# Designing a nanobody against a Kaiserbacteria carrier domain

The target is a carrier domain-containing protein from Candidatus Kaiserbacteria bacterium.

Target sequence: MKSYDEIVSEVKELIALKFNFPLEEIQPSSNISTLAKDSIQLFELLLSFEQYYQMEAAYEDVVQMHTVEDVTKYLAKNKYGVTQ

Starting nanobody, numbered sequentially like the target: EVQLVESGGGLVQPGGSLRLSCAASGFTDEPEVMAWFRQAPGKEREFVAESKRGREARYGASVVGRFTMSRDDSKNTVYLQMNSLRAEDTAVYYCAAADEEGEFGFATYWGQGTLVTVSS

Folding the sequences together gives this model.
Amino acid sequence: MKSYDEIVSEVKELIALKFNFPLEEIQPSSNISTLAKDSIQLFELLLSFEQYYQMEAAYEDVVQMHTVEDVTKYLAKNKYGVTQ
Amino acid sequence: EVQLVESGGGLVQPGGSLRLSCAASGFTDEPEVMAWFRQAPGKEREFVAESKRGREARYGASVVGRFTMSRDDSKNTVYLQMNSLRAEDTAVYYCAAADEEGEFGFATYWGQGTLVTVSS
């Protein structure tokens, strides 16, 4: 069972790891595609999220998620049934 | 050594069809994820299709309903059947494979690409 704040922390850590980006510079409002070097990094991040969270996101949902907060809300709602 | 070799690209008229192949070699086991991407002139690589082992393929919105990805694990080969082709489908098509690497990662491998030109 995870809290919303734990999900935020995990999402930031995965992004920092996959993008080789400083964790402390990632905020909930950060735009993920801006942090990514290219669409390949975005694809690899998606695979890592799906593996870590043991889920598959519909592609139409993925294209609507722009920020760390968007991803966190998606996971909170669709995986864990929690809100902020 | 992992290798991905695409084939089947060519010139086709709008509304036509092509079937791309990607032969994978050098993996100890079949890769967990196989995917197709494409890159049109002046654009970044775009996701086309992905198939995880044992699951149905997922498609990009621009190709869903027109493209079908299939996988022959006995030959370590994936296919992309492209129907109802349009001018905007013109691109270099890349095969990709991803293997799990650690708890958070995938190692991703890419082919050299095959050119598809859709032109009247």

All structures and binding outcomes here come from computation, and none has been measured.

## Round 1: F106W

F106W enlarges an aromatic side chain in the binder's CDR3. The starting design cannot be placed reliably on the target, so F106 has no known partners. Predicted binding stays about where it was. The placement remains uncertain with tryptophan, and the starting design stays on as the current lead.

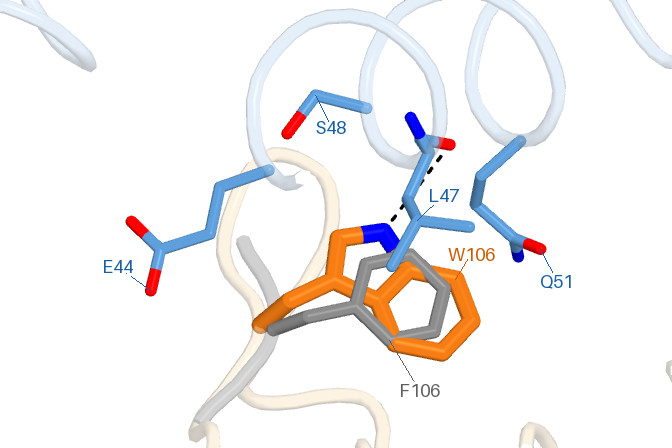
Binder mutation F106W near target E44, L47, S48 and Q51, with the old side chain gray, the new one orange and target residues blue. These views use one predicted model apiece and draw its polar contacts as dashes; the text counts only contacts that most of the models share.

## Round 2: V33Q and R55H

V33Q makes a CDR1 position polar, and R55H removes a dependable positive charge from CDR2. Neither original residue has established contacts. With both included, the binder is expected to underperform the current lead. There is still no settled binding mode to explain why, and the pair is dropped.

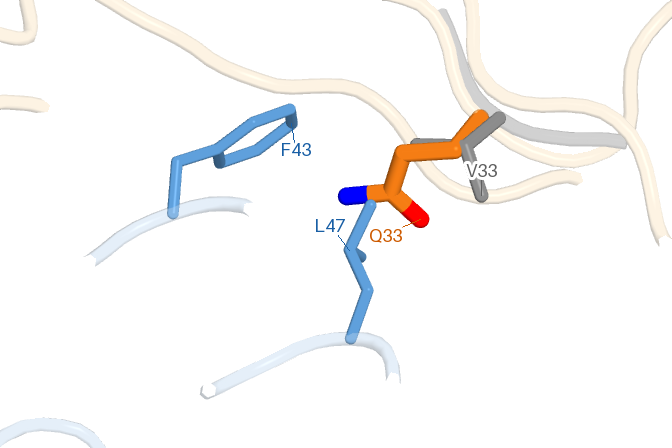
Binder mutation V33Q, with target F43 and L47.

## Round 3: E50V and G105T

E50V replaces an acid in CDR2, while G105T adds a side chain in CDR3, again with no contacts to go on. If both are made, binding is likely to be better.

A defined complex now appears, with binder V50 against target F43 and binder T105 against target L17. Removing a charge beside a phenyl ring may help, as may stiffening the loop, but the effects cannot be separated. This design becomes the current lead.

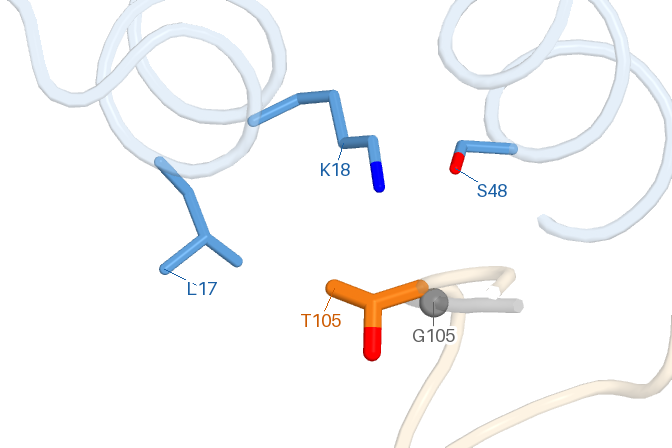
Binder mutation G105T, with target L17, K18 and S48.

## Round 4: R55T

R55T shortens a CDR2 arginine that lies along target E56 and forms a salt bridge with it. The computed consequence is weaker binding, and the complex loses its defined arrangement. Threonine has neither the reach nor the charge for that pairing, which suggests the bridge helps position the binder. R55 stays.

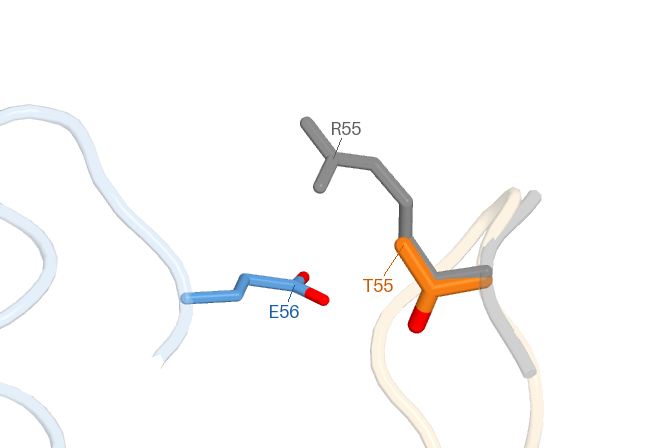
Binder mutation R55T, with target E56.

## Round 5: R58Y and E100R

R58Y alters a CDR2 residue that forms a salt bridge with target E50, touches target E56 and hydrogen-bonds to the backbone of target A57. E100R reverses the charge of a CDR3 residue resting on target Q51.

Predicted binding goes down, and the binder can no longer be placed with confidence. Tyrosine may replace the arginine's polar contacts poorly, or the charge reversal may be responsible. Neither mutation is kept.

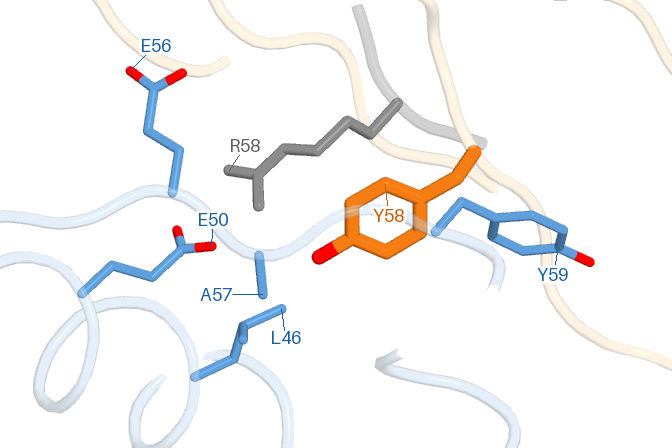
Binder mutation R58Y, with target L46, E50, E56, A57 and Y59.

## Round 6: F106L

F106L takes the ring from a binder residue that now covers target L47, S48 and Q51, while its backbone hydrogen-bonds to target K18. With leucine here, the binder is predicted to fall behind the current lead.

The binding mode becomes uncertain again. Leucine is still hydrophobic, so the likely loss is the broad, flat face that phenylalanine lays across the helix. The mutation is discarded.

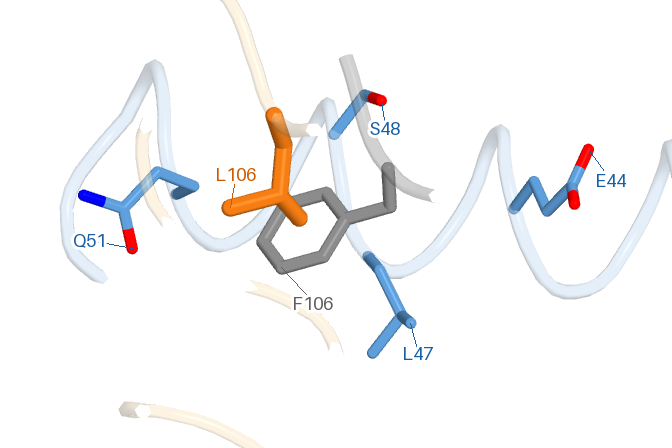
Binder mutation F106L, with target E44, L47, S48 and Q51.

## Round 7: A98L, E100Y and F106W

A98L, E100Y and F106W all add bulk to CDR3. Binder A98 only grazes target L47, E100 meets target Q51, and F106 spans target L47, S48 and Q51. Together, the mutations are likely to improve binding.

Binder L98 reaches target F43, Y100 stays on target Q51, and W106 rests on target L47 while hydrogen-bonding to target S48. Binder F104 shifts from target Q51 toward L14, L17 and S48, and binder T108 loses packing against target F43 and E44. Burying more nonpolar surface is a plausible explanation. F106W alone made little difference in round 1, but that design had no settled binding mode, so its share here is unknown. All three carry forward.

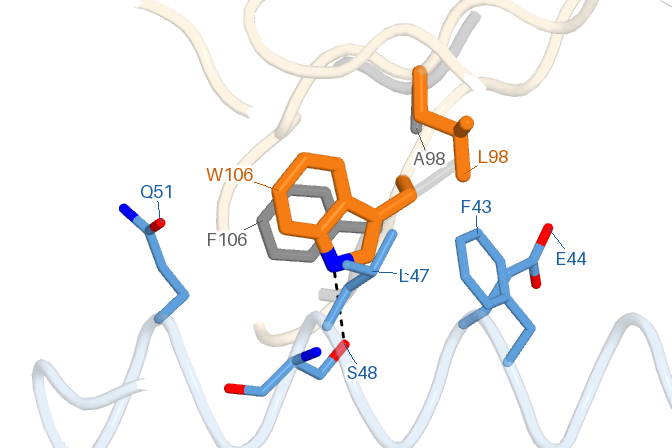
Binder mutations F106W and A98L, with target F43, E44, L47, S48 and Q51.

## Round 8: E32D, F104G and T108I

E32D shortens a CDR1 residue that brushes target Q51. In CDR3, F104G removes a ring nestled among target L14, L17, K18, L45, S48 and F49, and T108I replaces a threonine hydrogen-bonded to target E44. The modelled result is a decline in binding.

Binder D32 has no lasting contact, G104 offers only a backbone hydrogen bond to target S48, and I108 leans on target E44. Emptying a largely hydrophobic pocket looks like the main cost, although no mutation is tested alone. The current lead stands.

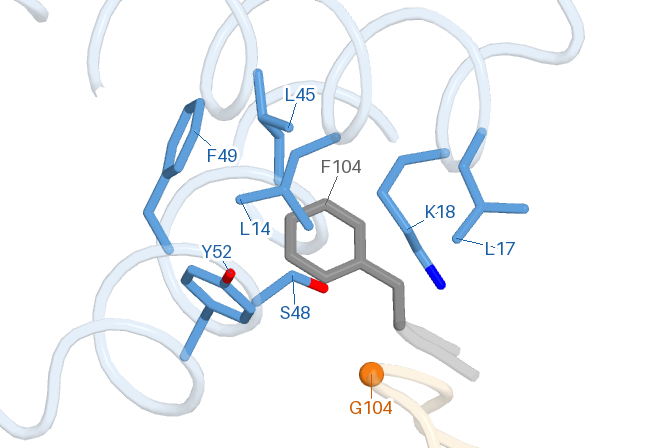
Binder mutation F104G, with target L14, L17, K18, L45, S48, F49 and Y52.

## Round 9: E56F

E56F puts a ring in place of the binder's CDR2 glutamate, which has no consistent partner on the target. Predicted binding is essentially unchanged. The phenylalanine finds no partner either, presumably leaving its hydrophobic surface unused, and the current lead keeps E56.

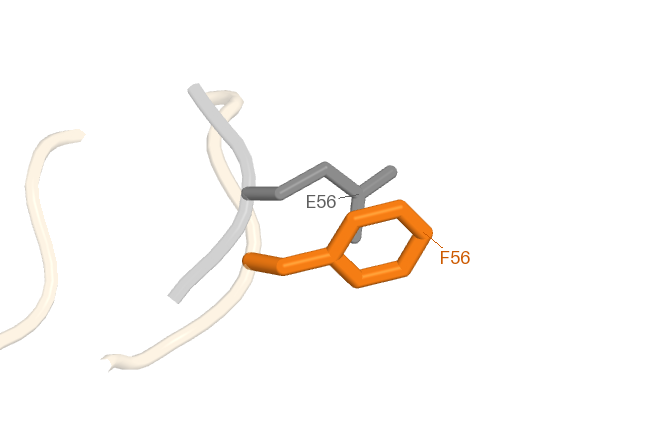
Binder mutation E56F, with no target residue near enough to draw.

## Round 10: V50S and F104L

V50S puts a small polar residue where the binder's valine meets target F43. F104L trims the ring lodged among target L14, L17, K18, L45, S48 and F49. A binder carrying both is expected to outbind the current lead.

Binder S50 still touches target F43. L104 lies against target S48, Q51 and Y52, with its backbone hydrogen-bonded to target K18. Binder V33 also gains target F43, and framework F37 gains target S39. Smaller side chains may let the binder settle more closely, so filling the pocket with a ring does not appear essential. Both mutations are kept.

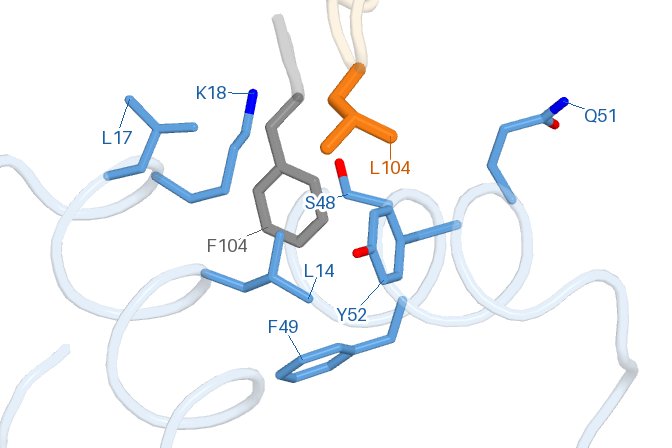
Binder mutation F104L, with target L14, L17, K18, S48, F49, Q51 and Y52.

## Round 11: L98F

L98F enlarges the CDR3 residue that sits against target F43. If this mutation is made, binding is likely to be stronger.

Binder F98 spreads over target F43, E44 and L47, although binder F37 loses touch with target S39. The gain belongs to this one mutation, probably because a ring covers more of the helix's exposed nonpolar surface than leucine does. F98 joins the current lead.

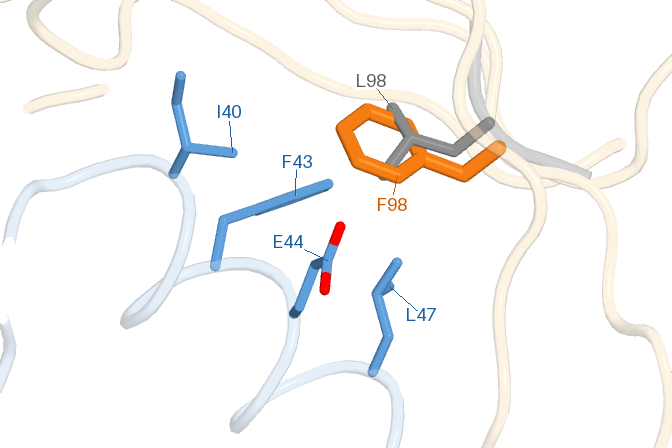
Binder mutation L98F, with target I40, F43, E44 and L47.

## Round 12: F98G and T105I

F98G strips away the binder's ring over target F43, E44 and L47. T105I changes a CDR3 residue that now only skims target K18. The predicted consequence is a large loss of binding.

No reliable complex remains. Given round 11, the missing ring is the likelier cause, and glycine may also loosen the base of the loop, but I105 could contribute. Both are rejected.

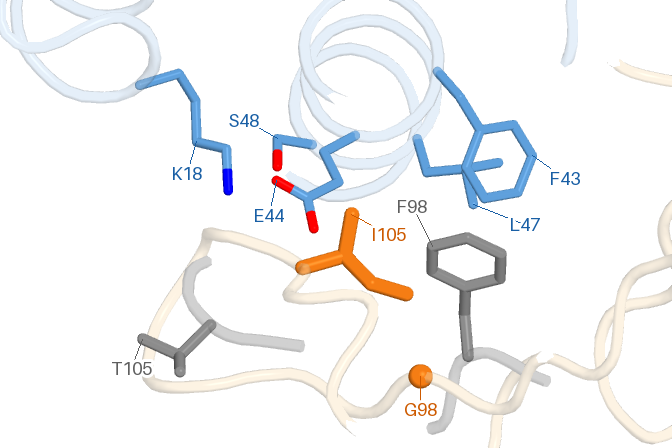
Binder mutations T105I and F98G, with target K18, F43, E44, L47 and S48.

## Round 13: R58V, L104W and W106L

R58V removes the binder side chain that bonds to target E50 and the A57 backbone. L104W enlarges the residue beside target S48, Q51 and Y52, while W106L shrinks the one that rests on target L47 and hydrogen-bonds to S48. Computed binding drops.

Binder V58 has no stable partner, W104 reaches target E13, L14, L17 and Y52, and L106 touches target E44 and L47 without the hydrogen bond. Binder Y100 gains target L47 and E103 gains target Y52, while V64 leaves target Y59. The new packing seems not to repay the losses at 58 and 106, consistent with round 6. None is retained.

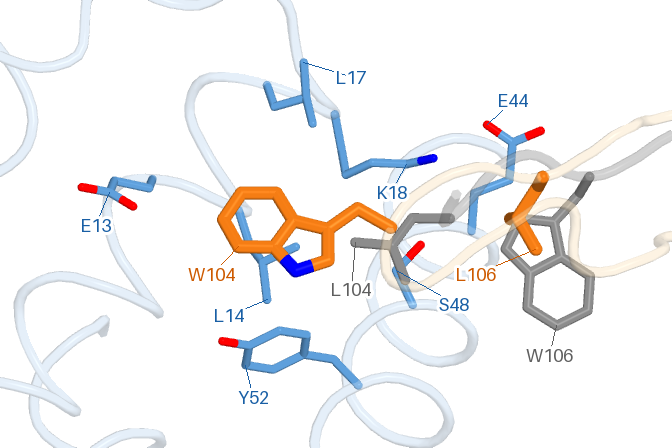
Binder mutations L104W and W106L, with target E13, L14, L17, K18, E44, S48 and Y52.

## Round 14: R58H and T108I

R58H changes the binder arginine that pairs with target E50 and the A57 backbone. T108I removes the binder hydroxyl bonded to target E44. With these included, the binder is predicted to surpass the current lead.

Binder H58 gives up the salt bridge but keeps the A57 bond and nestles against target Y59 and V62. I108 makes only glancing contact with target I40 and E44. Elsewhere, binder K52 forms a salt bridge with target E56, binder E56 bonds to the target Y59 backbone, and the binder F47 backbone bonds to target S39. Binder A35 loses target F43, and W106 loses its hydrogen bond to target S48.

A compact hydrogen-bonding ring may fit position 58 in a way that tyrosine and valine cannot, though I108 may share the credit. Both carry forward.

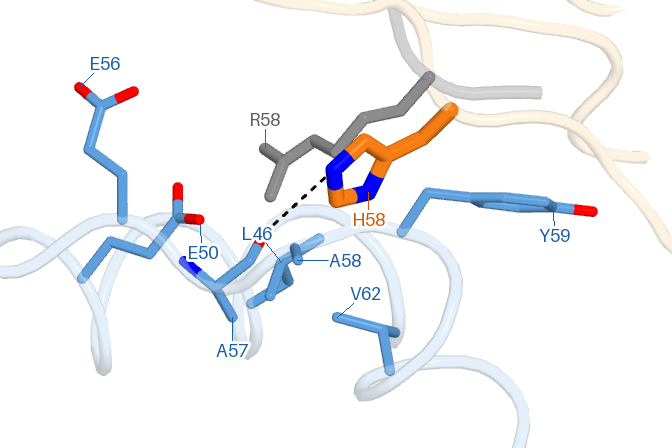
Binder mutation R58H, with target L46, E50, E56, A57, A58, Y59 and V62.

## Round 15: V33T and S50E

V33T adds a hydroxyl where the binder meets target F43 and L47, and S50E restores the original acid beside target F43. If both are made, binding is likely to be poorer.

Both new residues touch target F43, but T33 loses target L47. Binder I108 moves closer to target E44, while binder K52, E56 and H58 lose the bonds described in round 14. A buried charge may be costly at position 50, where valine and serine both fit, and valine may suit position 33 better than polar replacements. The pair is dropped.

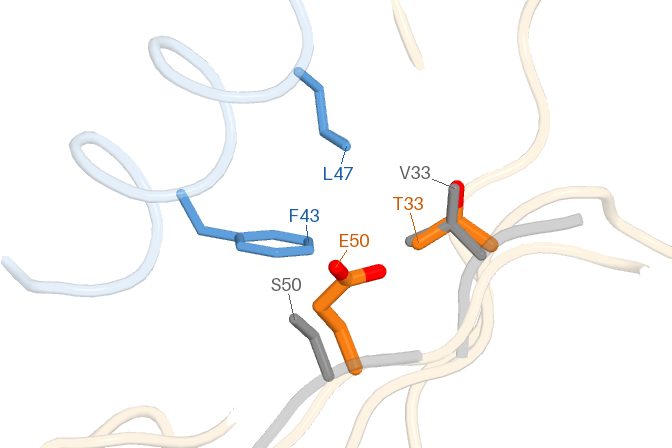
Binder mutations V33T and S50E, with target F43 and L47.

## Round 16: W106D and I108H

W106D swaps the binder's ring over target L47, S48 and Q51 for a short acid. I108H replaces a residue at the fringe of target I40 and E44. The modelled effect is much weaker binding.

Binder D106 holds no steady contact, and H108 just grazes target E44. Binder A35, Y100 and E103 pick up packing, but the bonds that F47, K52 and E56 gained in round 14 disappear. Aspartate probably fails by leaving target L47 poorly covered and bringing negative charge near target E44. Neither mutation is kept.

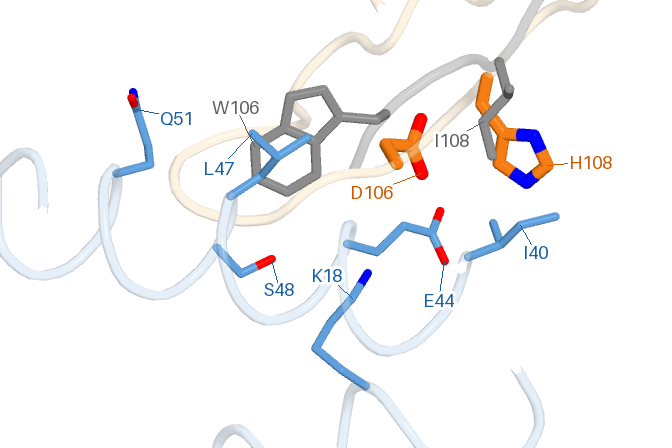
Binder mutations W106D and I108H, with target K18, I40, E44, L47, S48 and Q51.

## Round 17: Y59N and I108V

Y59N alters the binder's CDR2 tyrosine, which lies against the target's own Y59 and hydrogen-bonds to it through the backbone. I108V shortens the binder residue near target I40 and E44. Predicted binding falls.

Binder N59 keeps the backbone bond but loses the packing, and V108 only brushes target E44. Binder K52 and E56 lose their bonds to target E56 and Y59. Binder A35 regains target F43, and binder E44 moves away from the like-charged target D38. The lost tyrosine packing is the likelier cause, though it is not isolated. The current lead stands.

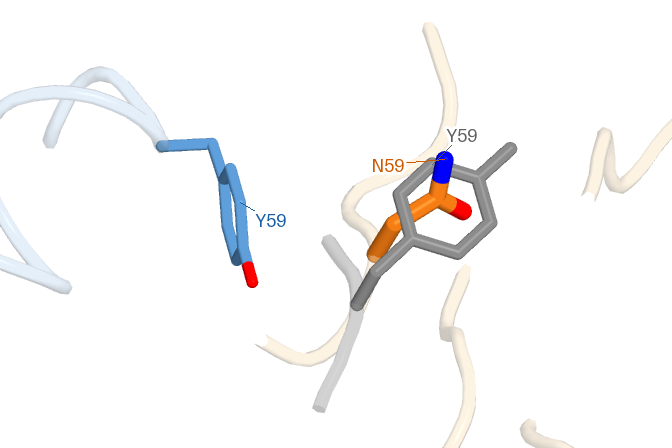
Binder mutation Y59N, with target Y59.

## The best design and what this target wants

The round 14 design is the best overall, with a confidently modelled interface and far better predicted binding than the start. It carries E50S, R58H, A98F, E100Y, F104L, G105T, F106W and T108I.

Final sequence: EVQLVESGGGLVQPGGSLRLSCAASGFTDEPEVMAWFRQAPGKEREFVASSKRGREAHYGASVVGRFTMSRDDSKNTVYLQMNSLRAEDTAVYYCAAFDYEGELTWAIYWGQGTLVTVSS

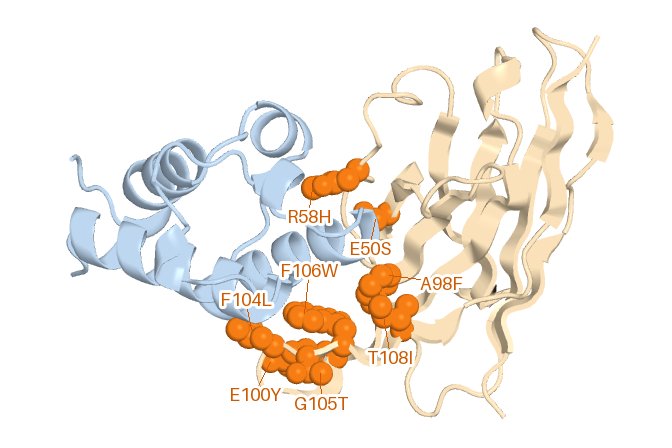
The final complex, with the target pale blue, the binder pale orange and side chains that differ from the start as orange spheres.

The predictions favor broad nonpolar cover for the target helix bearing I40, F43 and L47. That means aromatic rings at binder positions 98 and 106, supported by V33 and framework F37, F47 and W110, with a small uncharged residue at 50. Further along, binder Y100 and a medium-sized hydrophobic residue at 104 cover target Q51 and Y52, while the backbone at 104 bonds to target K18.

Around target E50 and E56 through V62, they favor positive charge and compact rings. Binder K52 and R55 pair with the acids, H58 bonds to the A57 backbone, and binder Y59 and V64 lie against target Y59.

They argue against glycine at binder 98 or 104, leucine or aspartate at 106, an acid at 50, polar replacements at 33, and losing the arginine at 55 or the tyrosine at 59. Many of these were tried only in combination, so the firmest lessons are the ones single mutations support: R55, F98 and an aromatic ring at 106.